# Mutations in a minibinder designed against a ParE toxin

Target, the ParE toxin of a Weeksellaceae type II toxin-antitoxin system (parDE): MNYEIEFLIPAAEEFEEAISWYEDKKIGLGFEFAHEIEEYLSLIENNPYLFEKHQDKYNLHKVPLVRFPYSIIYWIDDDKKIIYIDAILHAKRKPKFE

Starting design, an 85-residue minibinder: MSEELAEEILEKFEKAVKTGSEESIEEFIDLLRKQGFSSRRLRFLKELLRLKLYRLPWFILGPILRKKGLSDEQYEKFKEVIRKQ

A model of the two together, with the target as the first chain:
């Protein structure tokens, strides 16, 4: 089954903001972040159910990155074969009850 | 946005993605610069194209172009360019 990835506006904004933030820290670091995002998008595209659901109610899946404190939040429309990237979410520094 | 501008952006995007040459990437970025895109955003788009991460430039650009009036038909043409890679 061939799934197609679609980027929702909030995720696109969060992605660009993250690149900017890392580029302000070190030239090129934002593009290392972008490269890791692409690696996970490829994994998701090839096996949409590889990663655990974040919340059962909305069939949201969450993929934490390794090098960066961000997660990809997505959901799957099996009828259309589309994977919607809902958010590129920064992990909380001190999550107590997440 | 005019239909003519949208088709020009699509043509240059397709050329940049298909050829990957510095010249084609610069032509595409120059077109967007004339449309008022910020230097920061243009740098991100250029670097993502140079890294051959072709759908990530679309990840940034697509929502912006739709907000500027890109039609659903034109939007699908951009997605088709990415699918062919």
């Amino acid at each position: 089954m061939n799934y197609e990835i679609e980027f929702l506006i909030p995720a696109a904004e969060e992605f660009e903001e993250a690149i900017s933030w890392y580029e302000d820290k070190k030239i090129g670091l934002g593009f290392e972040f972008a490269h890791e995002i692409e690696e996970y998008l490829s994994l998701i595209e090839n096996n949409p159910y590889l990663f655990e659901k974040h919340q059962d109610k909305y069939n949201l899946h969450k993929v934490p990155l390794v090098r960066f404190p961000y997660s990809i939040i997505y959901w799957i429309d099996d009828d259309k074969k589309i994977i919607y990237i809902d958010a590129i979410l920064h992990a909380k520094r001190k999550p107590k009850f997440e | 946005m005019s239909e003519e501008l949208a088709e020009e952006i699509l043509e240059k995007f397709e050329k940049a993605v298909k050829t990957g040459s510095e010249e084609s990437i610069e032509e595409f970025i120059d077109l967007l610069r004339k449309q008022g895109f910020s230097s920061r955003r243009l740098r991100f788009l250029k670097e993502l194209l140079r890294l051959k991460l072709y759908r990530l430039p679309w990840f940034i650009l697509g929502p912006i172009l739709r907000k500027k009036g890109l039609s659903d038909e034109q939007y699908e043409k951009f997605k088709e360019v990415i699918r062919k890679q």

The site combined a hydrophobic patch on the target's helices (F15, I19, F31, A34) with a neighboring strand (E4 to F7) and an acidic rim. Binder helices 3 and 4 covered the patch, while helix 5 faced the strand. All structures and outcomes described here are computational predictions, and none was measured in an experiment.

Each trial mutated the best design so far, called the template, and was compared with it.

## Trial 1: L48->F and F59->L

Binder L48 in helix 3 touched target F31, and binder F59 in helix 4 touched target F7. Exchanging their side chains was predicted to loosen the grip on the target. F48 reached target F15, I19, F31 and A34, and L59 lay along I5 to F7 of the strand. These broader contacts did not explain the decline.

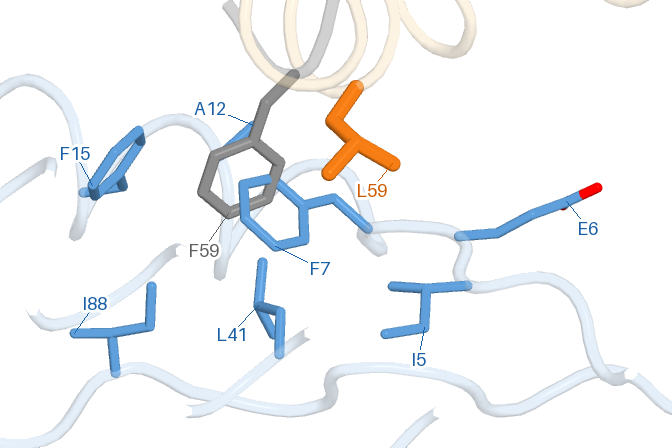
Binder F59->L near target I5, E6 and F7, with the old side chain gray, the new one orange and target residues blue. In every panel, a dashed line is a polar contact in that particular model; the text counts only contacts that most of the models share.

## Trial 2: F44->N and E47->R

In helix 3, F44 spanned target E16, I19, S20, E23 and F31, and E47 also met F31. The modelled interface was worse than the template's. N44 only hydrogen-bonded to target S20, while R47 paired with target E23 as binder R43 lost that partner. The pair may have given up nonpolar contact while merely relocating a salt bridge.

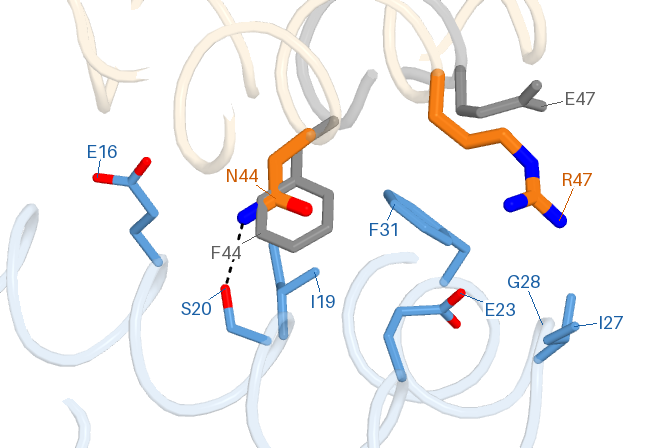
Binder F44->N and E47->R near target S20, E23 and F31.

## Trial 3: E47->I, L53->Y and I60->R

Binder E47 rested on target F31, loop residue L53 on target H35 and E38, and helix 4 residue I60 on target F15. Against the template, the prediction was far worse. No reliable binding arrangement emerged. A charge beside the hydrophobic patch or a bulkier loop could have been responsible.

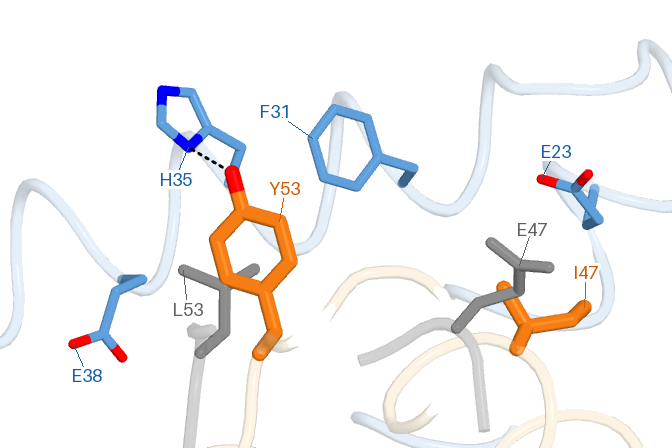
Binder L53->Y and E47->I near target F31, H35 and E38.

## Trial 4: E47->D, L56->V and K79->E

Binder E47 touched target F31, L56 in helix 4 sat against target F15 and A34, and K79 in helix 5 formed salt bridges with target E4 and E6. The predicted grip loosened greatly. D47 and V56 kept those partners, but E79 lost both bridges and placed a negative charge beside target E4. Repulsion was a plausible cause, although it was not isolated.

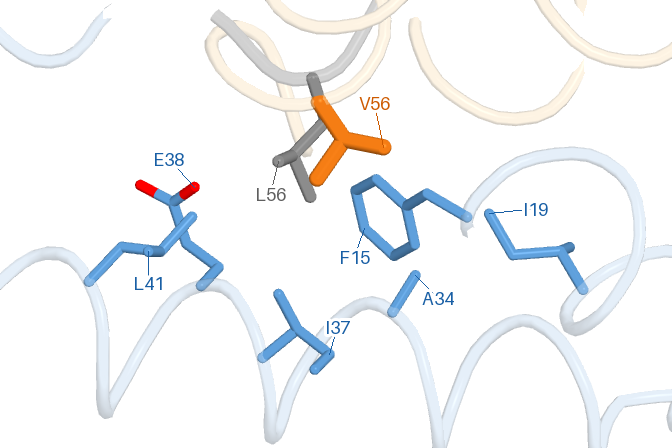
Binder L56->V near target F15 and A34.

## Trial 5: F44->Y and L53->F

Binder F44 covered the surface around target I19 and F31, and L53 touched target H35 and E38. The computed interface was poorer than the template's. Y44 hydrogen-bonded to target E16 but left S20 and E23, and F53 kept only target H35. Binder R43 and R55 also lost contacts, suggesting that the larger side chains disturbed their neighbors.

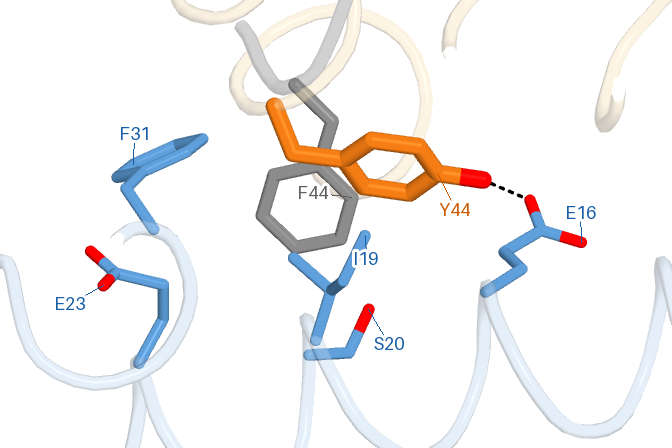
Binder F44->Y near target E16, I19 and F31.

## Trial 6: L53->F and L56->Y

Binder L53 lay against target H35 and E38, and L56 against target F15 and A34. Relative to the template, this pair was predicted to be far worse. The binder could not be placed with confidence, perhaps because rigid aromatic rings did not fit where the leucines met the target helices.

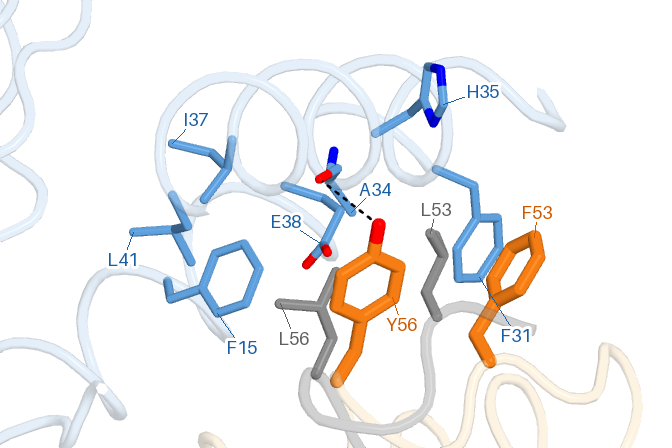
Binder L56->Y and L53->F near target F15, A34, H35 and E38.

## Trial 7: R55->G and Y75->K

R55 in helix 4 formed salt bridges with target E38 and E45 and a hydrogen bond with S42, whereas Y75 in helix 5 only grazed target E6. The modelled grip weakened sharply. No dependable complex was obtained. Glycine cannot supply arginine's polar network and tends to destabilize helices, so it probably contributed.

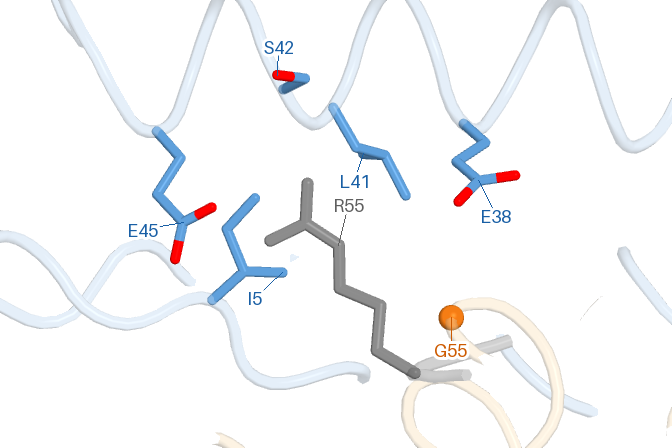
Binder R55->G near target E38, S42 and E45.

## Trial 8: L48->V and R55->N

Binder L48 touched target F31, and R55 engaged target E38, S42 and E45. The predicted interface was far worse than the template's. The binder's position was again uncertain. Both replacements were shorter and may have failed to reach their partners, and asparagine also lacked the positive charge.

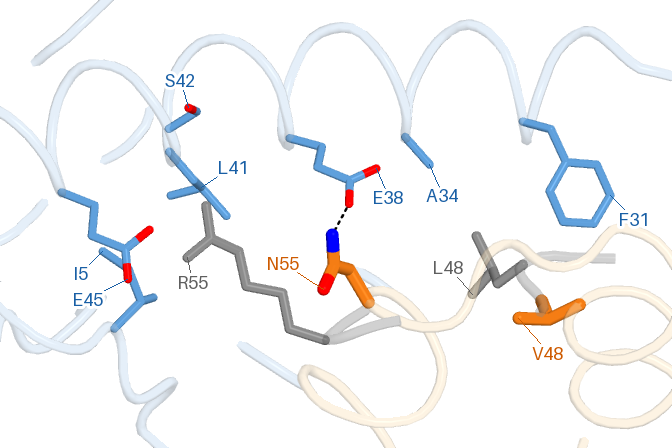
Binder R55->N and L48->V near target F31, E38, S42 and E45.

## Trial 9: F44->L and Y75->W

Binder F44 stretched from target E16 to E23 and F31, while Y75 skimmed target E6. The variant was computed to be about equivalent to the template, which was retained. L44 kept only target E16 and I19, but W75 settled against target E6 and binder R66 formed a salt bridge there. Gains at the strand may have offset losses at the helices.

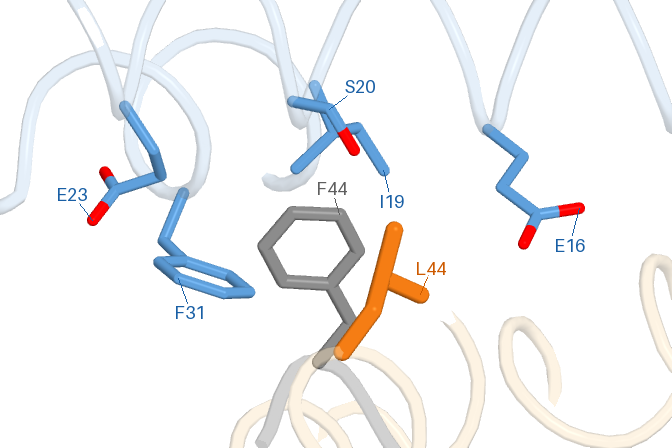
Binder F44->L near target E16, I19 and F31.

## Trial 10: R43->Y

R43 in helix 3 formed a salt bridge with target E23. Tyrosine tightened the predicted grip, and this variant became the template. Y43 lay against target F31, and binder R40 gained a hydrogen bond to the backbone of target S20. Aromatic contact with the patch was apparently worth more than the salt bridge, with which water probably competed.

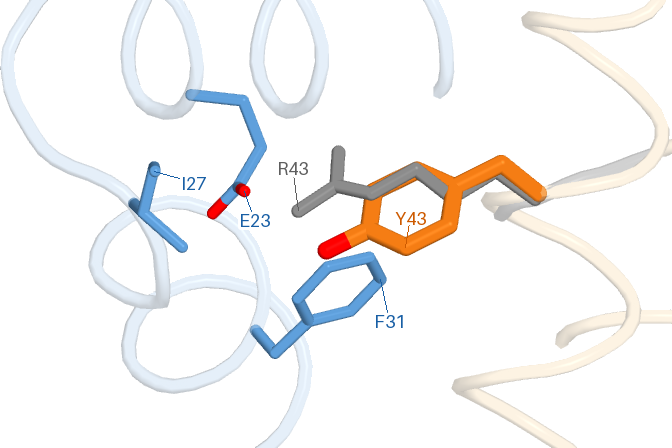
Binder R43->Y near target E23, I27 and F31.

## Trial 11: E3->D, F44->N and P63->A

E3 in helix 1 had no stable target contact, F44 covered target I19 and its surroundings, and P63 in helix 4 brushed target I9 and A12. The modelled interface was better than the template's, and all three mutations were carried forward.

N44 hydrogen-bonded to target S20, Y43 gained a hydrogen bond to target E23, and binder A63 and K67 rested on target I9. F44->N had been part of a poorer variant in trial 2, with a different companion and without Y43. Here the tyrosine may have compensated for the missing ring, or removing proline may have steadied helix 4, but no single mutation could be credited.

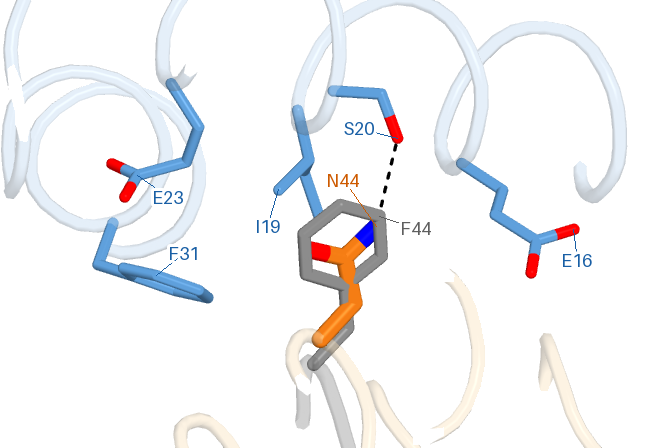
Binder F44->N near target I19, S20 and E23.

## Trial 12: I60->Q, K67->D and K79->H

In the new template, I60 touched target F15 and E16, K67 touched target I9 and paired with E13, and K79 bridged target E4 and E6. The comparison predicted a far worse design. Q60 lost target F15, D67 only grazed I9, and H79 met E4 without a salt bridge. Losing positive charges on an acidic surface probably compounded the lost hydrophobic contact.

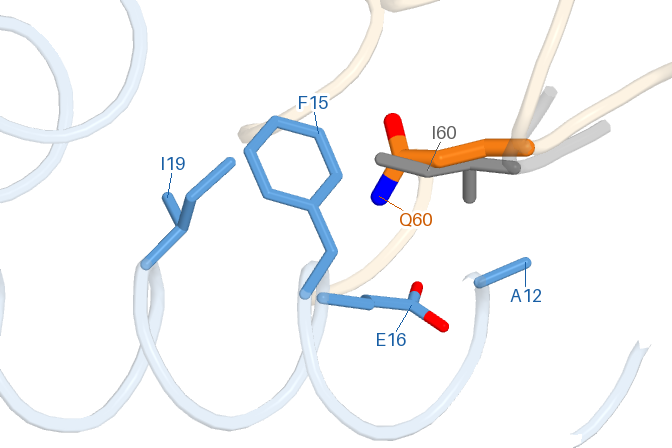
Binder I60->Q near target F15 and E16.

## Trial 13: K67->Y

K67 in helix 4 lay across target I9 and formed a salt bridge with E13. The computed grip became much looser with tyrosine. Y67 scarcely reached target I9, and the bridge disappeared. This single mutation suggested that lysine suited the position by offering both a flexible hydrocarbon stem and a charged tip.

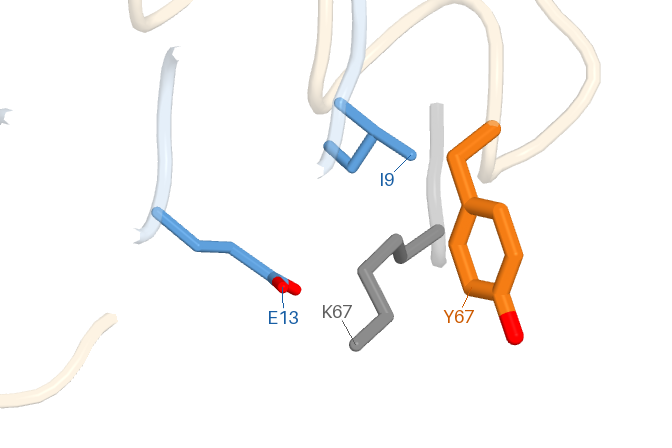
Binder K67->Y near target I9 and E13.

## Trial 14: R40->H, N44->W and K79->H

R40 in helix 3 engaged target S20 and D24, N44 hydrogen-bonded to target S20, and K79 paired with target E4 and E6. The predicted interface fell far below the template's. W44 added contact with target E16, I19 and F31, but the histidines made hydrogen bonds in place of salt bridges. Being mostly neutral, histidine probably complemented the acidic rim poorly, although tryptophan's bulk could also have mattered.

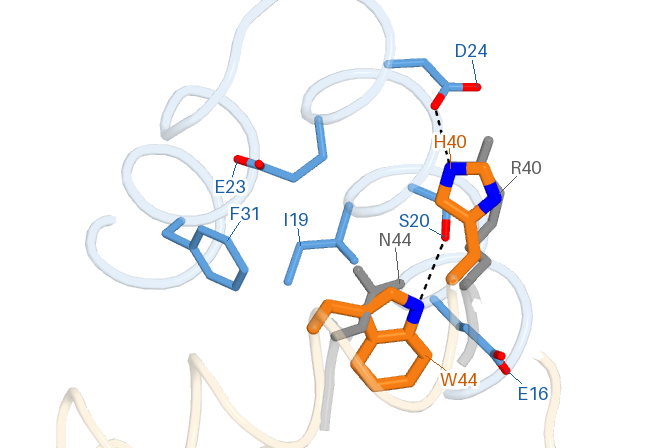
Binder N44->W and R40->H near target I19, S20, D24 and F31.

## Trial 15: R40->K and L48->A

Binder R40 hydrogen-bonded to the backbone of target S20 and formed a salt bridge with D24, while L48 touched target F31. Set against the template, the pair was modelled as far worse. K40 still touched target S20 but made neither polar interaction, A48 hardly reached F31, and binder L53, L56 and I60 shifted or lost contacts. Arginine's forked tip, leucine's bulk or both appeared to matter.

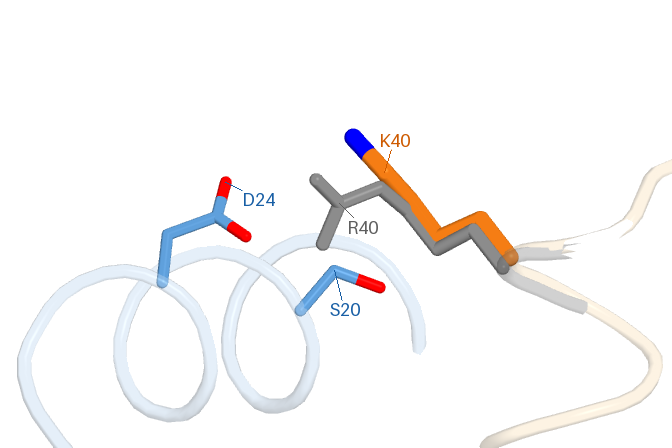
Binder R40->K near target S20 and D24.

## Trial 16: L53->S and R83->Y

Binder L53 touched target H35 and E38, and R83 in helix 5 formed a salt bridge with target E4. The grip was predicted to loosen. S53 kept only marginal contact with target E38, while Y83 leaned on target E4 and hydrogen-bonded to the I5 backbone. That bond apparently did not repay the loss of loop contact and charge pairing.

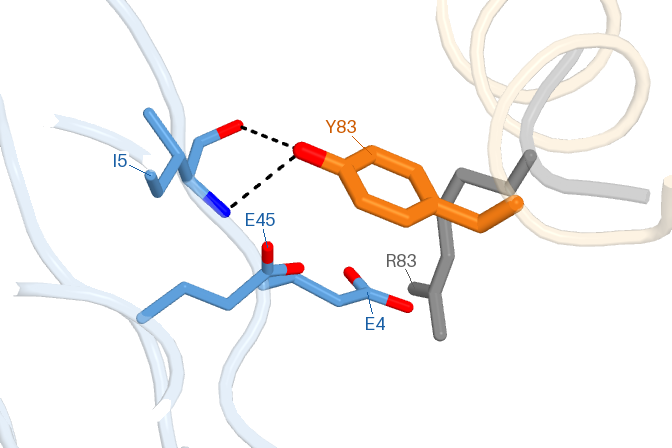
Binder R83->Y near target E4 and I5.

## Trial 17: N44->W and R55->M

Binder N44 hydrogen-bonded to target S20, and R55 held target E38, S42 and E45. The computed interface was much poorer than the template's. M55 contacted target E38 and L41, with a backbone hydrogen bond to E38 but no salt bridges. W44 met target I19 and F31, while binder Y43 lost its hold on E23. The added nonpolar contact seemingly could not replace the lost polar interactions.

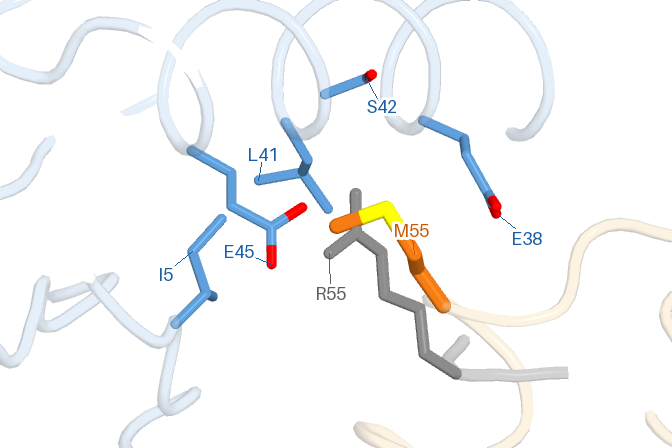
Binder R55->M near target E38, L41, S42 and E45.

## Trial 18: L45->I

L45 in helix 3 made no lasting contact with the target. The mutant was predicted to be worse than the template. I45 made none either, so contacts did not explain the result. A beta-branched side chain may have suited the binder's own helix less well.

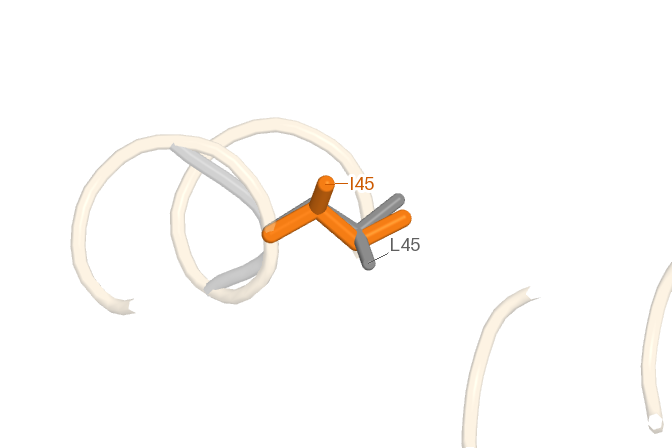
Binder L45->I, with no target residue close enough to draw.

## Trial 19: E11->R and P57->A

Neither E11 in helix 1 nor P57 in helix 4 touched the target consistently. The modelled grip tightened, and both mutations were kept. The new residues also stayed off the interface, but binder F59 gained contact with target E6, and binder E76 no longer sat near that like charge. The benefit was probably indirect, perhaps through a more regular helix 4 or a more positive net charge.

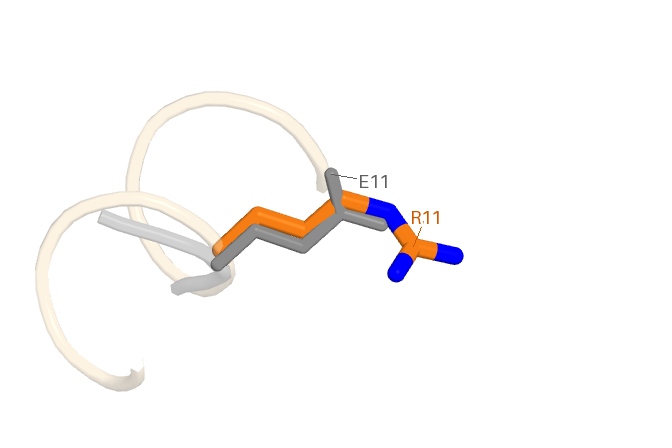
Binder E11->R, with no target residue near enough to be shown.

## The final design

The best design overall came from trial 19 and carried E3->D, E11->R, R43->Y, F44->N, P57->A and P63->A. It was predicted to be far better than the starting design, and its interface was modelled with confidence.

Final sequence: MSDELAEEILRKFEKAVKTGSEESIEEFIDLLRKQGFSSRRLYNLKELLRLKLYRLAWFILGAILRKKGLSDEQYEKFKEVIRKQ

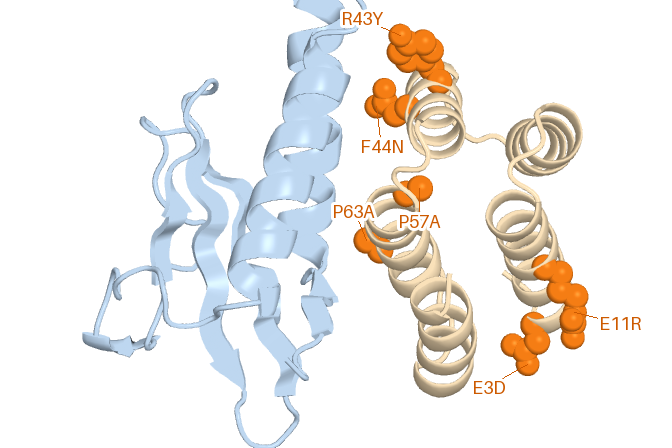
The whole final complex, with the target pale blue, the binder pale orange and side chains that differ from the start as orange spheres.

## What the predictions favor for this target

The predictions favored a hydrophobic center surrounded by long, positively charged side chains. Binder L48, L51, L56 and I60 covered target F15, I19, F31 and A34, flanked by binder L53 at target H35 and E38 and by binder F59 on the strand. Medium-sized aliphatic residues appeared to suit positions 48, 53, 56 and 60, although every replacement there came with other mutations. Tyrosine was preferred to arginine at position 43, beside target F31 and E23. With it in place, position 44 accommodated a small hydrogen-bonding residue.

On the rim, binder R40 paired with target D24, R41 with E16, R55 with E38 and E45, K67 with E13, K79 with E4 and E6, and R83 with E4. Of these, only K67 was tested alone, but every variant that replaced R40, R55, K67 or K79 was predicted to be far worse. Alanine in place of the helix 4 prolines accompanied improvements.

The changes to avoid, on these predictions, were removing or reversing those rim charges, swapping the interface leucines for aromatic or smaller residues, and placing isoleucine at binder position 45. Broader contact alone did not reliably signal a better design.